# Recognition of a cupin domain by a nanobody

The target is a cupin type-2 domain-containing protein from unclassified Methanomicrobiales, possibly a single domain of it.

Target sequence: MDIQNLFRRVEEAPVDQKTGIRITRITGDEHFSLFAAEIAPQTKLRPHYHESGIEIYQIIEGTGTMKTGRQENGTPVWSEEFPVSRGDCFTIKEGMVHQLANHGSEPLMAAFICPPSHLEGDRFFIA

Starting nanobody, numbered sequentially along the chain: DVQLQASGGGSVQAGGSLRLSCVASQNLFIYVPMGWYRQVPGSQRERVALIFDDNIKYAGSVEGRFTISRDNAKNSIYLQMNNLKPEDSAVYYCRANMADEYWGQGTQVTVSS

Computed backbone of the complex, before any changes:
């Protein structure tokens, strides 16, 4: 059994200097992997979707906003926007365009479970 | 910004070997999925090889002939291409998947019969 600490693993991950975001795999296998992201204040992920499989999110620390919708010709068409905070859990379904954003002054930490392909070849950015 | 610079392409006869290199401008280590893709004009880029943590994957058409590797001290990944075939001719691109995705400028590989 391989025990990993989510906070330490994220602290070791490189910051994407363009976005101010850390994302890395914590544990799992080729079918399901647990990932975690630390999103700096005033920072948002690029909108994207995945063709196969879901993502199960858990907000670990902080607050933010999750936008969801569809894409039309490479442009997001937003349907819903939810405030999210520590302890919130939700599912991003196949094909659902989503964007997690931190509009606050504290880091936002989220964990999510998905096929590892979602951080490999099955991640399609829009806009 | 993360910048990726691919090199090592060239012309070689069928059966030959080439080694591609991709140098990243920042330390990506084992935390970031990286890989090699290739593109023939008029087609979409196809994944050739992927390395992420301990996981390595290859396209079926190159398995057993190509080897991806990583040198974290040099912020680099490599693609050793052995037993090259004319159908391996393409522009080869390296890719890094962080919060955003980053692509190298590409390096041409041409394999003659």
């Amino acid at each position: 059994m391989d025990i990993q600490n989510l906070f330490r693993r994220v602290e070791e991950a490189p910051v994407d200097q363009k976005t101010g975001i850390r994302i890395t795999r914590i544990t799992g296998d080729e079918h399901f992997s647990l990932f975690a992201a630390e999103i700096a204040p005033q920072t948002k992920l690029r909108p994207h979707y995945h063709e196969s499989g879901i993502e199960i999110y858990q907000i670990i620390e902080g607050t933010g906003t999750m936008k969801t919708g569809r894409q039309e010709n490479g442009t997001p068409v937003w349907s819903e926007e939810f405030p999210v905070s520590r302890g919130d859990c939700f599912t991003i379904k196949e094909g659902m365009v989503h964007q997690l954003a931190n509009h606050g002054s504290e880091p936002l930490m989220a964990a999510f479970i998905c096929p590892p392909s979602h951080l490999e070849g099955d991640r399609f950015f829009i806009a | 910004d993360v910048q990726l610079q691919a090199s090592g392409g060239g012309s070689v006869q069928a059966g030959g070997s080439l080694r591609l290199s991709c140098v990243a401008s920042q330390n990506l280590f084992i935390y970031v999925p990286m890989g090699w893709y290739r593109q023939v004009p008029g087609s979409q880029r196809e994944r050739v090889a992927l390395i992420f943590d301990d996981n390595i994957k290859y396209a079926g058409s190159v398995e057993g002939r190509f080897t991806i590797s990583r040198d974290n001290a040099k912020n680099s990944i490599y693609l050793q291409m052995n037993n090259l075939k004319p159908e391996d001719s393409a522009v080869y691109y390296c890719r890094a998947n962080m919060a955003d995705e980053y692509w190298g400028q590409g390096t041409q590989v041409t394999v003659s019969s």

Every structure and binding effect here is a model's prediction, presumably a reasonable guess, and none has been measured.

## Contacts across the CDR loops

Round 1 changes the binder's L to V at position 50 (CDR2) and E to R at position 101 (CDR3), residues that rest against target E120 and F125, respectively. The variant is predicted to lose much of its affinity. The model cannot place it reliably. Arginine may be repelled by nearby target R46, though shortening the leucine could also matter.

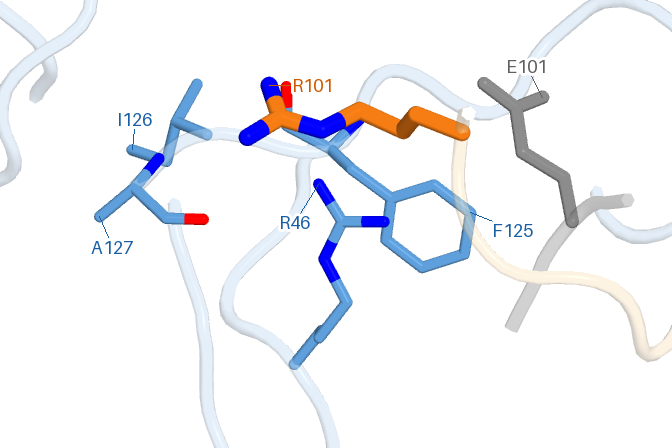
E to R at position 101, overlaid on the parent pose near target R46 and F125, with the old side chain gray, the new one orange and target residues blue. Here and below, any dashes link polar atoms that lie close in one sampled model; the discussion ignores those that don't recur across predictions.

Round 2 makes Y to D at position 31 (CDR1) and D to N at position 100. The tyrosine covers target R9, E12, A13, P14 and T24 and hydrogen-bonds to E12; the aspartate forms salt bridges with target K18 and R46. The pair's predicted affinity trails that of the parent sequence. No dependable pose emerges. An acid beside target E12 may be unwelcome, and asparagine gives up the salt bridges while adding no nonpolar surface.

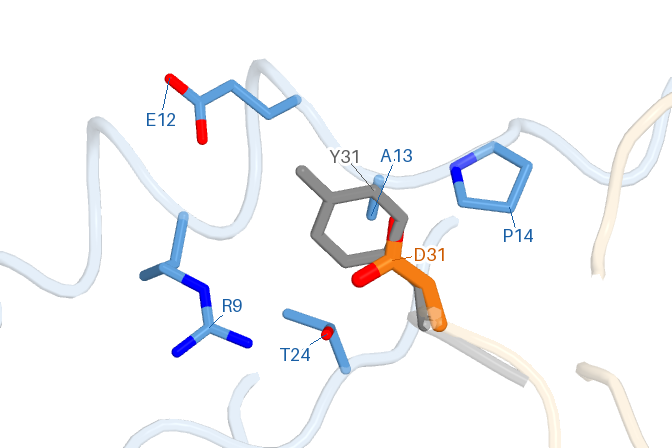
Y to D at position 31, with target R9, E12, P14 and T24.

Round 3 combines I to E at position 30, which only grazes target R9, with D to Y at position 100, the partner of target K18 and R46. Modelled binding strength seems level with the parent's. The backbone of binder E30 hydrogen-bonds to target R9, and binder Y100 lies against target K18, T19 and R46. Packing on those long side chains may compensate for the lost charge pairs.

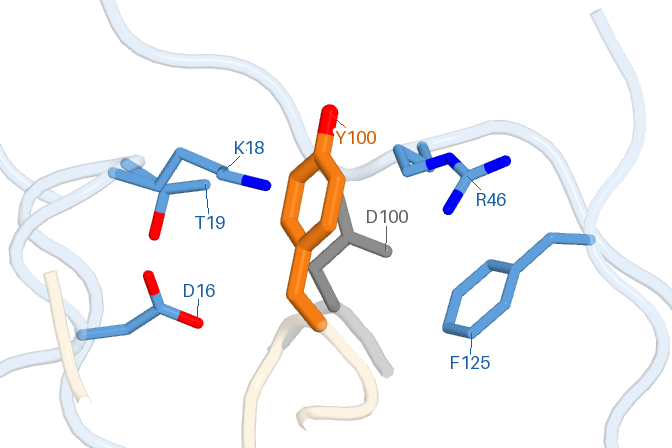
D to Y at position 100, with target D16, K18, T19 and R46.

Round 4 introduces L to F at position 28, which brushes target P14, and Y to F at position 31, whose ring spans the patch around target E12. The variant is expected to keep its affinity. Binder F28 finds no steady partner and F31 retains only target R9, while binder Q26 meets target Q17. The tyrosine's broad contact appears dispensable.

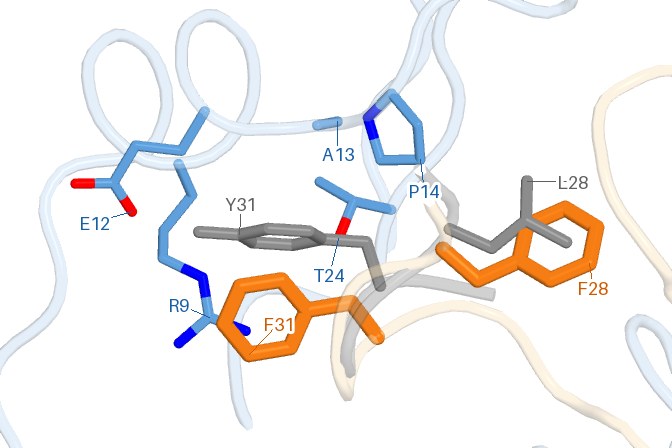
Y to F at position 31 and L to F at position 28, with target R9, E12 and P14.

## The flanks and center of the interface

Round 5 makes D to T at position 53 (CDR2) and Y to N at position 102 (CDR3). The aspartate pairs with target R25; the tyrosine hydrogen-bonds to target D16 and packs against D16 and K18. Computed affinity falls far below the parent's. The pose becomes uncertain, plausibly because two separate attachments are disturbed at once.

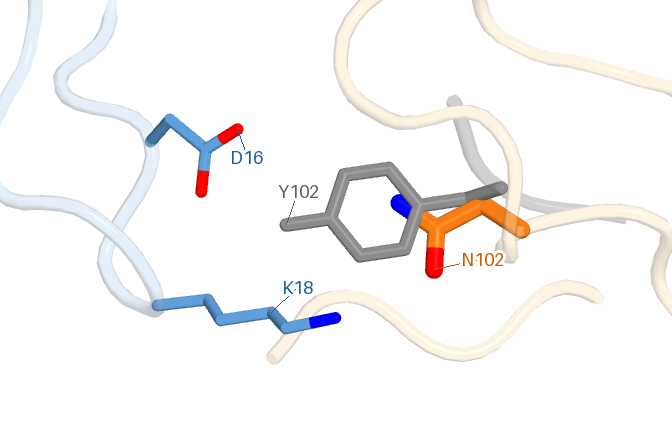
Y to N at position 102, overlaid on the parent pose beside target D16 and K18.

Round 6 changes N to Y at position 97 and M to I at position 98. The asparagine hydrogen-bonds to the backbone of target L119 and E120, and the methionine touches target P14 and D16. Predicted binding seems weaker than the parent's. With no trustworthy pose, one can only infer that a ring or a branched side chain fits this part of CDR3 poorly.

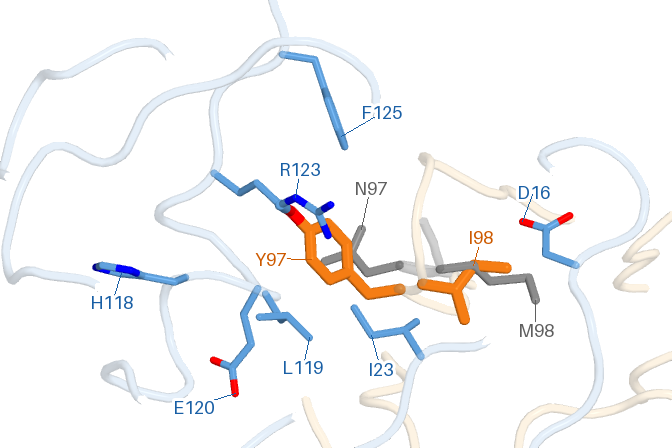
N to Y at position 97 and M to I at position 98, with target D16, L119, E120 and R123.

Round 7 pairs Y to G at position 31, removing the ring from the patch around target E12, with L to I at position 50, which touches target E120. The variant is predicted to hold its affinity. Binder I50 preserves that contact, and G31 merely skims target I23, T24 and R25. Even losing the whole side chain is tolerated here, so round 2 is unlikely to reflect just a missing ring.

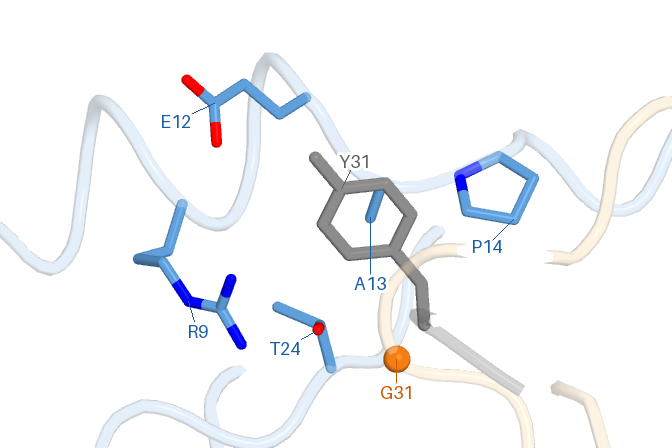
Y to G at position 31, with target R9, E12, P14 and T24.

Round 8 tests I to D at position 30, lightly touching target R9, with D to Y at position 100, which pairs with target K18 and R46. The expected affinity about equals the parent's. The new contacts at both positions repeat those of round 3. Position 30 bonds through its backbone, which may explain why the acid's length matters little.

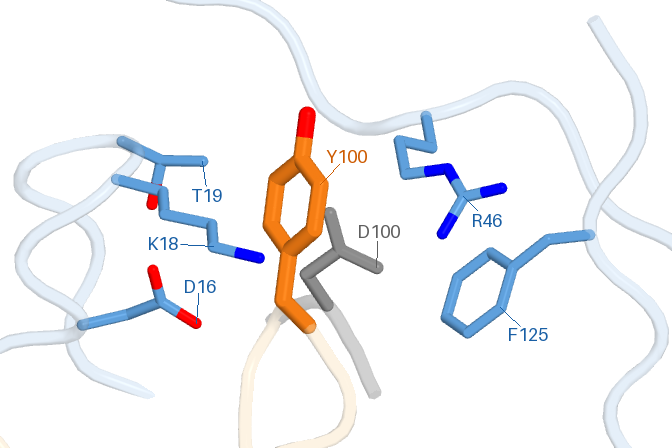
D to Y at position 100, among target K18, T19, R46 and F125.

Round 9 makes N to D at position 27 and L to F at position 28, both in faint contact with target P14. Computed binding strength seems unchanged. Binder D27 stays marginal and F28 again has no lasting contact, suggesting that this edge of CDR1 contributes little.

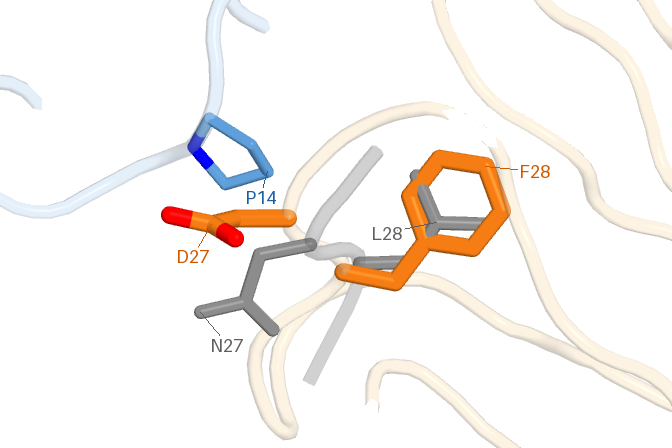
L to F at position 28 and N to D at position 27, with target P14.

## CDR3 and the target's loops

Round 10 changes I to T at position 56, a CDR2 residue without a steady partner, and N to I at position 97, which bonds to the backbone of target L119 and E120. The variant is predicted to lose affinity. Its placement is unreliable. Together with round 6, this suggests that position 97 suits a small polar residue, though neither round isolates it.

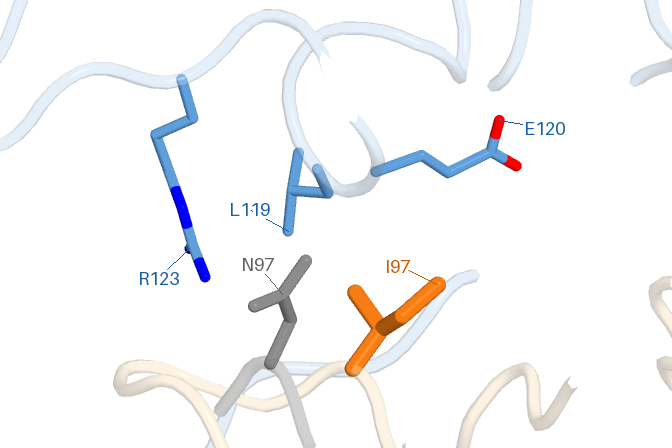
N to I at position 97, with target L119, E120 and R123.

Round 11 introduces M to P at position 98, whose backbone hydrogen-bonds to target R123, and D to S at position 100, the partner of target K18 and R46. Modelled affinity trails the parent's by a wide margin. No clear pose results. Proline lacks an amide hydrogen and constrains the loop, while serine offers neither charge nor much packing surface.

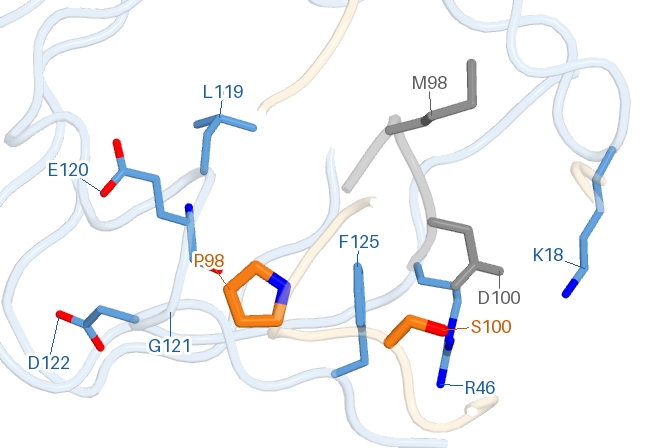
D to S at position 100 and M to P at position 98, overlaid on the parent pose near target K18, R46 and E120.

Round 12 makes N to D at position 97 and D to L at position 100, altering the residues that bond to the backbone of target L119 and E120 and pair with target K18 and R46. Predicted binding seems stronger than the parent's, and this variant becomes the parent sequence. Binder L100 packs against target K18, T19, R46 and F125, while D97 rests on target E120, which gains a salt bridge to binder R47. Leucine plausibly suits the phenyl ring and the aliphatic stems of the basic residues. The contacts do not explain why an acid is accepted beside target E120, and the mutations share the credit.

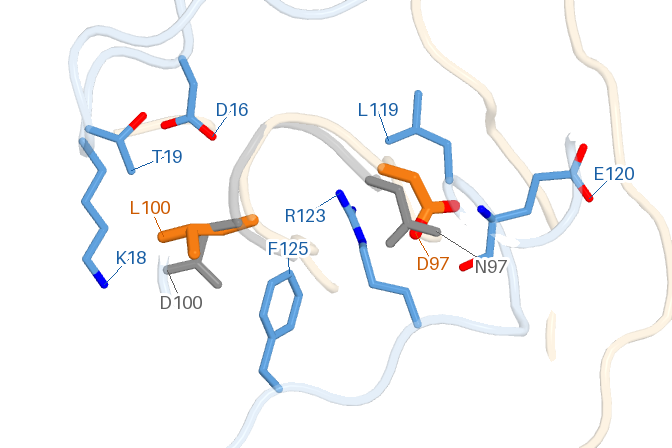
D to L at position 100 and N to D at position 97, with target K18, T19, E120 and F125.

Round 13 changes A to L at position 99, which sits against target D16 and I21, and E to Y at position 101, which touches target F125. The variant is expected to lose affinity sharply. The model finds no convincing arrangement. Leucine may overfill the alanine's space, and, as in round 1, removing the glutamate may cost a favorable charge near target R46.

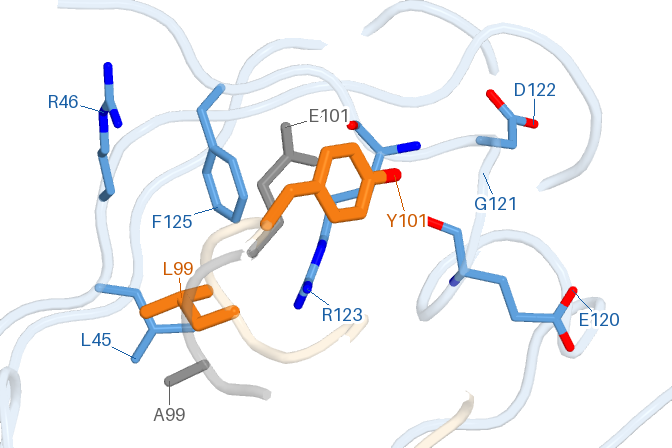
A to L at position 99 and E to Y at position 101, overlaid on the parent pose near target R46, R123 and F125.

## Around the target's R25 strand and D16 loop

Round 14 combines Y to H at position 31, over the patch around target E12, with N to D at position 55, which grazes target E30. The predicted affinity exceeds the parent's, and both mutations are carried forward. Binder H31 packs on target E12, A13 and P14, and D55 forms a salt bridge with target R25. Since position 31 has tolerated very different residues, the new charge pair is a likely, though unisolated, contributor.

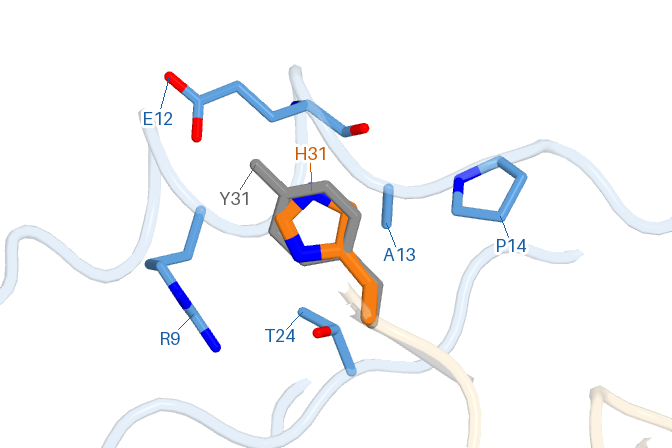
Y to H at position 31, with target E12, A13, P14 and T24.

Round 15 makes V to I at position 32, which brushes target P14, and Y to V at position 102, which packs on and hydrogen-bonds to target D16. Computed binding seems far weaker than the parent's. Binder I32 only skims target I23, and V102 has no steady contact. With round 5, this points to the tyrosine's reach and hydroxyl as important.

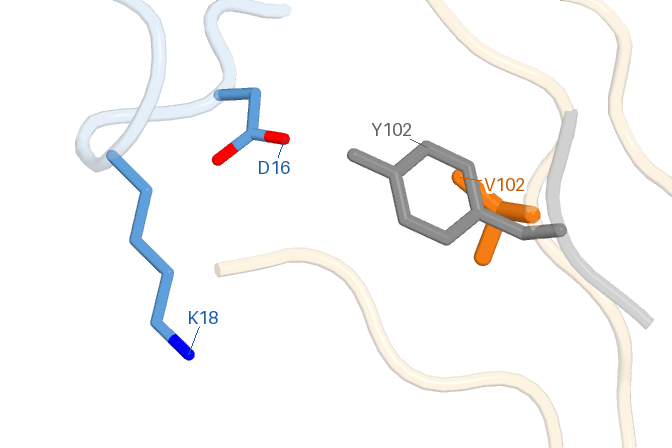
Y to V at position 102, with target D16 and K18.

Round 16 changes M to A at position 34, a CDR1 residue with no steady target contact, and F to L at position 52, which lies on target R25 and F35. The variant is predicted to gain substantial affinity and becomes the parent sequence. Binder L52 packs on target R25 and adds a backbone hydrogen bond to it; A34 makes no lasting contact. Binder V2, Q26 and I30 gain contacts as M98 and A99 lose some. The smaller side chains may let the binder settle differently, but their effects cannot be separated.

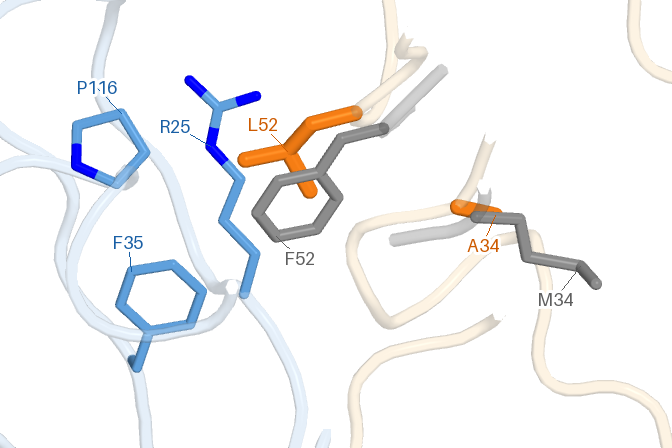
F to L at position 52 and M to A at position 34, with target R25, F35 and P116.

Round 17 makes L to Y at position 52, against target R25, and L to R at position 100, against target K18, T19, R46 and F125. The expected affinity lies far below the parent's. Binder Y52 touches target R25 and F35, while R100 loses the leucine's packing and brings a positive charge close to target K18. Repulsion is a likely cause, and restoring a ring at position 52 may add to it.

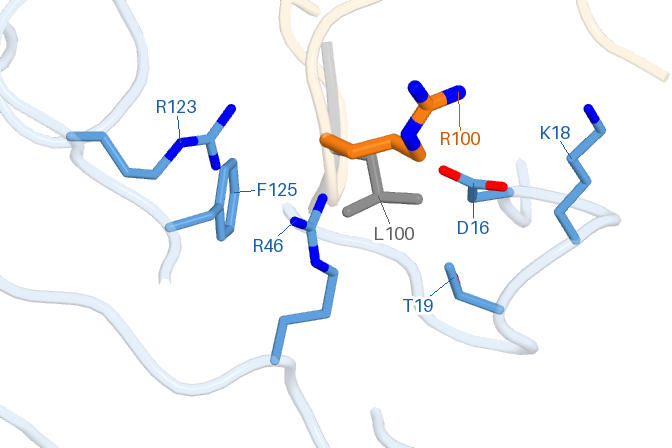
L to R at position 100, with target K18, T19, R46 and F125.

Round 18 tests N to L at position 27, barely in reach of target P14, and D to Q at position 53, which forms a salt bridge with target R25. Modelled binding strength seems level with the parent's. Binder L27 remains peripheral, while Q53 hydrogen-bonds to and packs on target R25. A neutral polar partner apparently suffices, perhaps because binder D55 still supplies a charge.

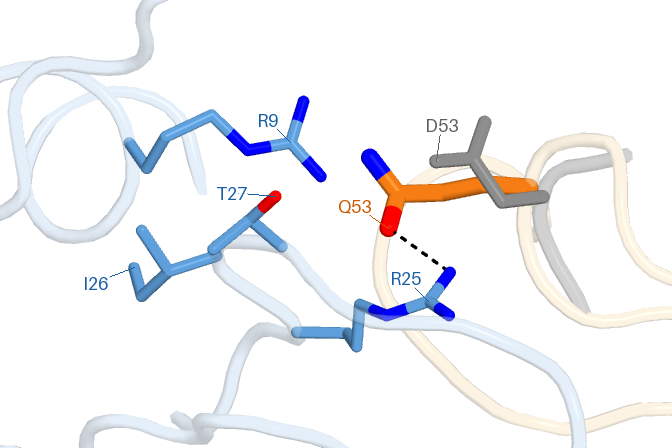
D to Q at position 53, with target R9, R25 and T27.

Round 19 makes H to Y at position 31, which hydrogen-bonds to target E12 and T24, and D to R at position 55, which pairs with target R25. The variant is predicted to lose affinity. Binder Y31 covers a similar patch without the histidine's side-chain hydrogen bonds, and R55 reaches target E30, P116 and E120. Its new salt bridge with target E120 seems not to repay what is lost at the two positions.

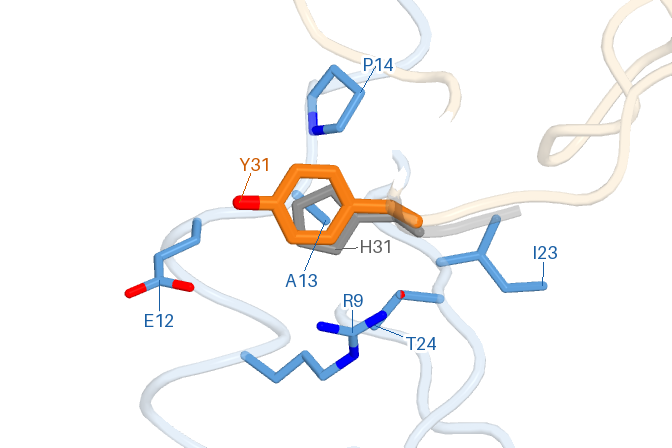
H to Y at position 31, with target R9, E12, P14 and T24.

## The assembled interface

The best design is the round 16 variant, predicted to bind far more strongly than the starting nanobody, with a confidently modelled interface. It carries H31, A34, L52, D55, D97 and L100.

Final sequence: DVQLQASGGGSVQAGGSLRLSCVASQNLFIHVPAGWYRQVPGSQRERVALILDDDIKYAGSVEGRFTISRDNAKNSIYLQMNNLKPEDSAVYYCRADMALEYWGQGTQVTVSS

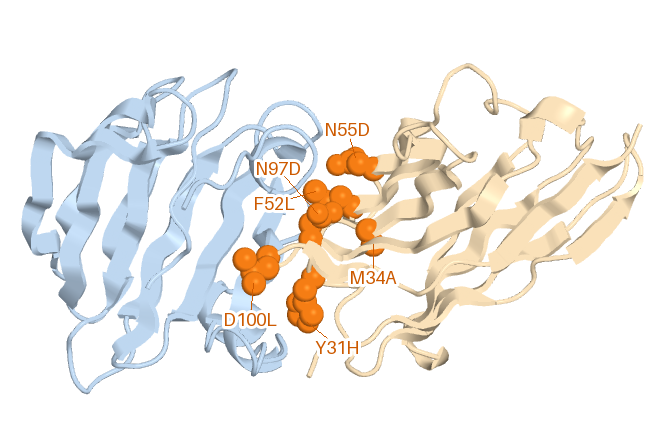
The final complex, with the target pale blue, the binder pale orange and side chains that differ from the start as orange spheres.

Because the mutations come in pairs, preferences at single positions remain inferences. Around target R25, the predictions favor leucine at binder position 52, an acid at 55 and an acid or glutamine at 53. Against target K18, T19, R46 and F125, they favor nonpolar packing from leucine at binder position 100, with tyrosine tolerated. Binder Y102 is worth keeping for target D16. Target E120 is met by binder R47, L50, R95 and a small polar residue at 97. Histidine suits binder position 31, although that site and positions 27, 28 and 30 accept considerable variation, and alanine at 34 accompanies the largest predicted gain.

The predictions argue against positive charge at binder positions 55, 100 and 101, small neutral polar residues at 100, and bulkier side chains at 97 and 99. They also favor leaving binder M98, E101 and Y102 intact.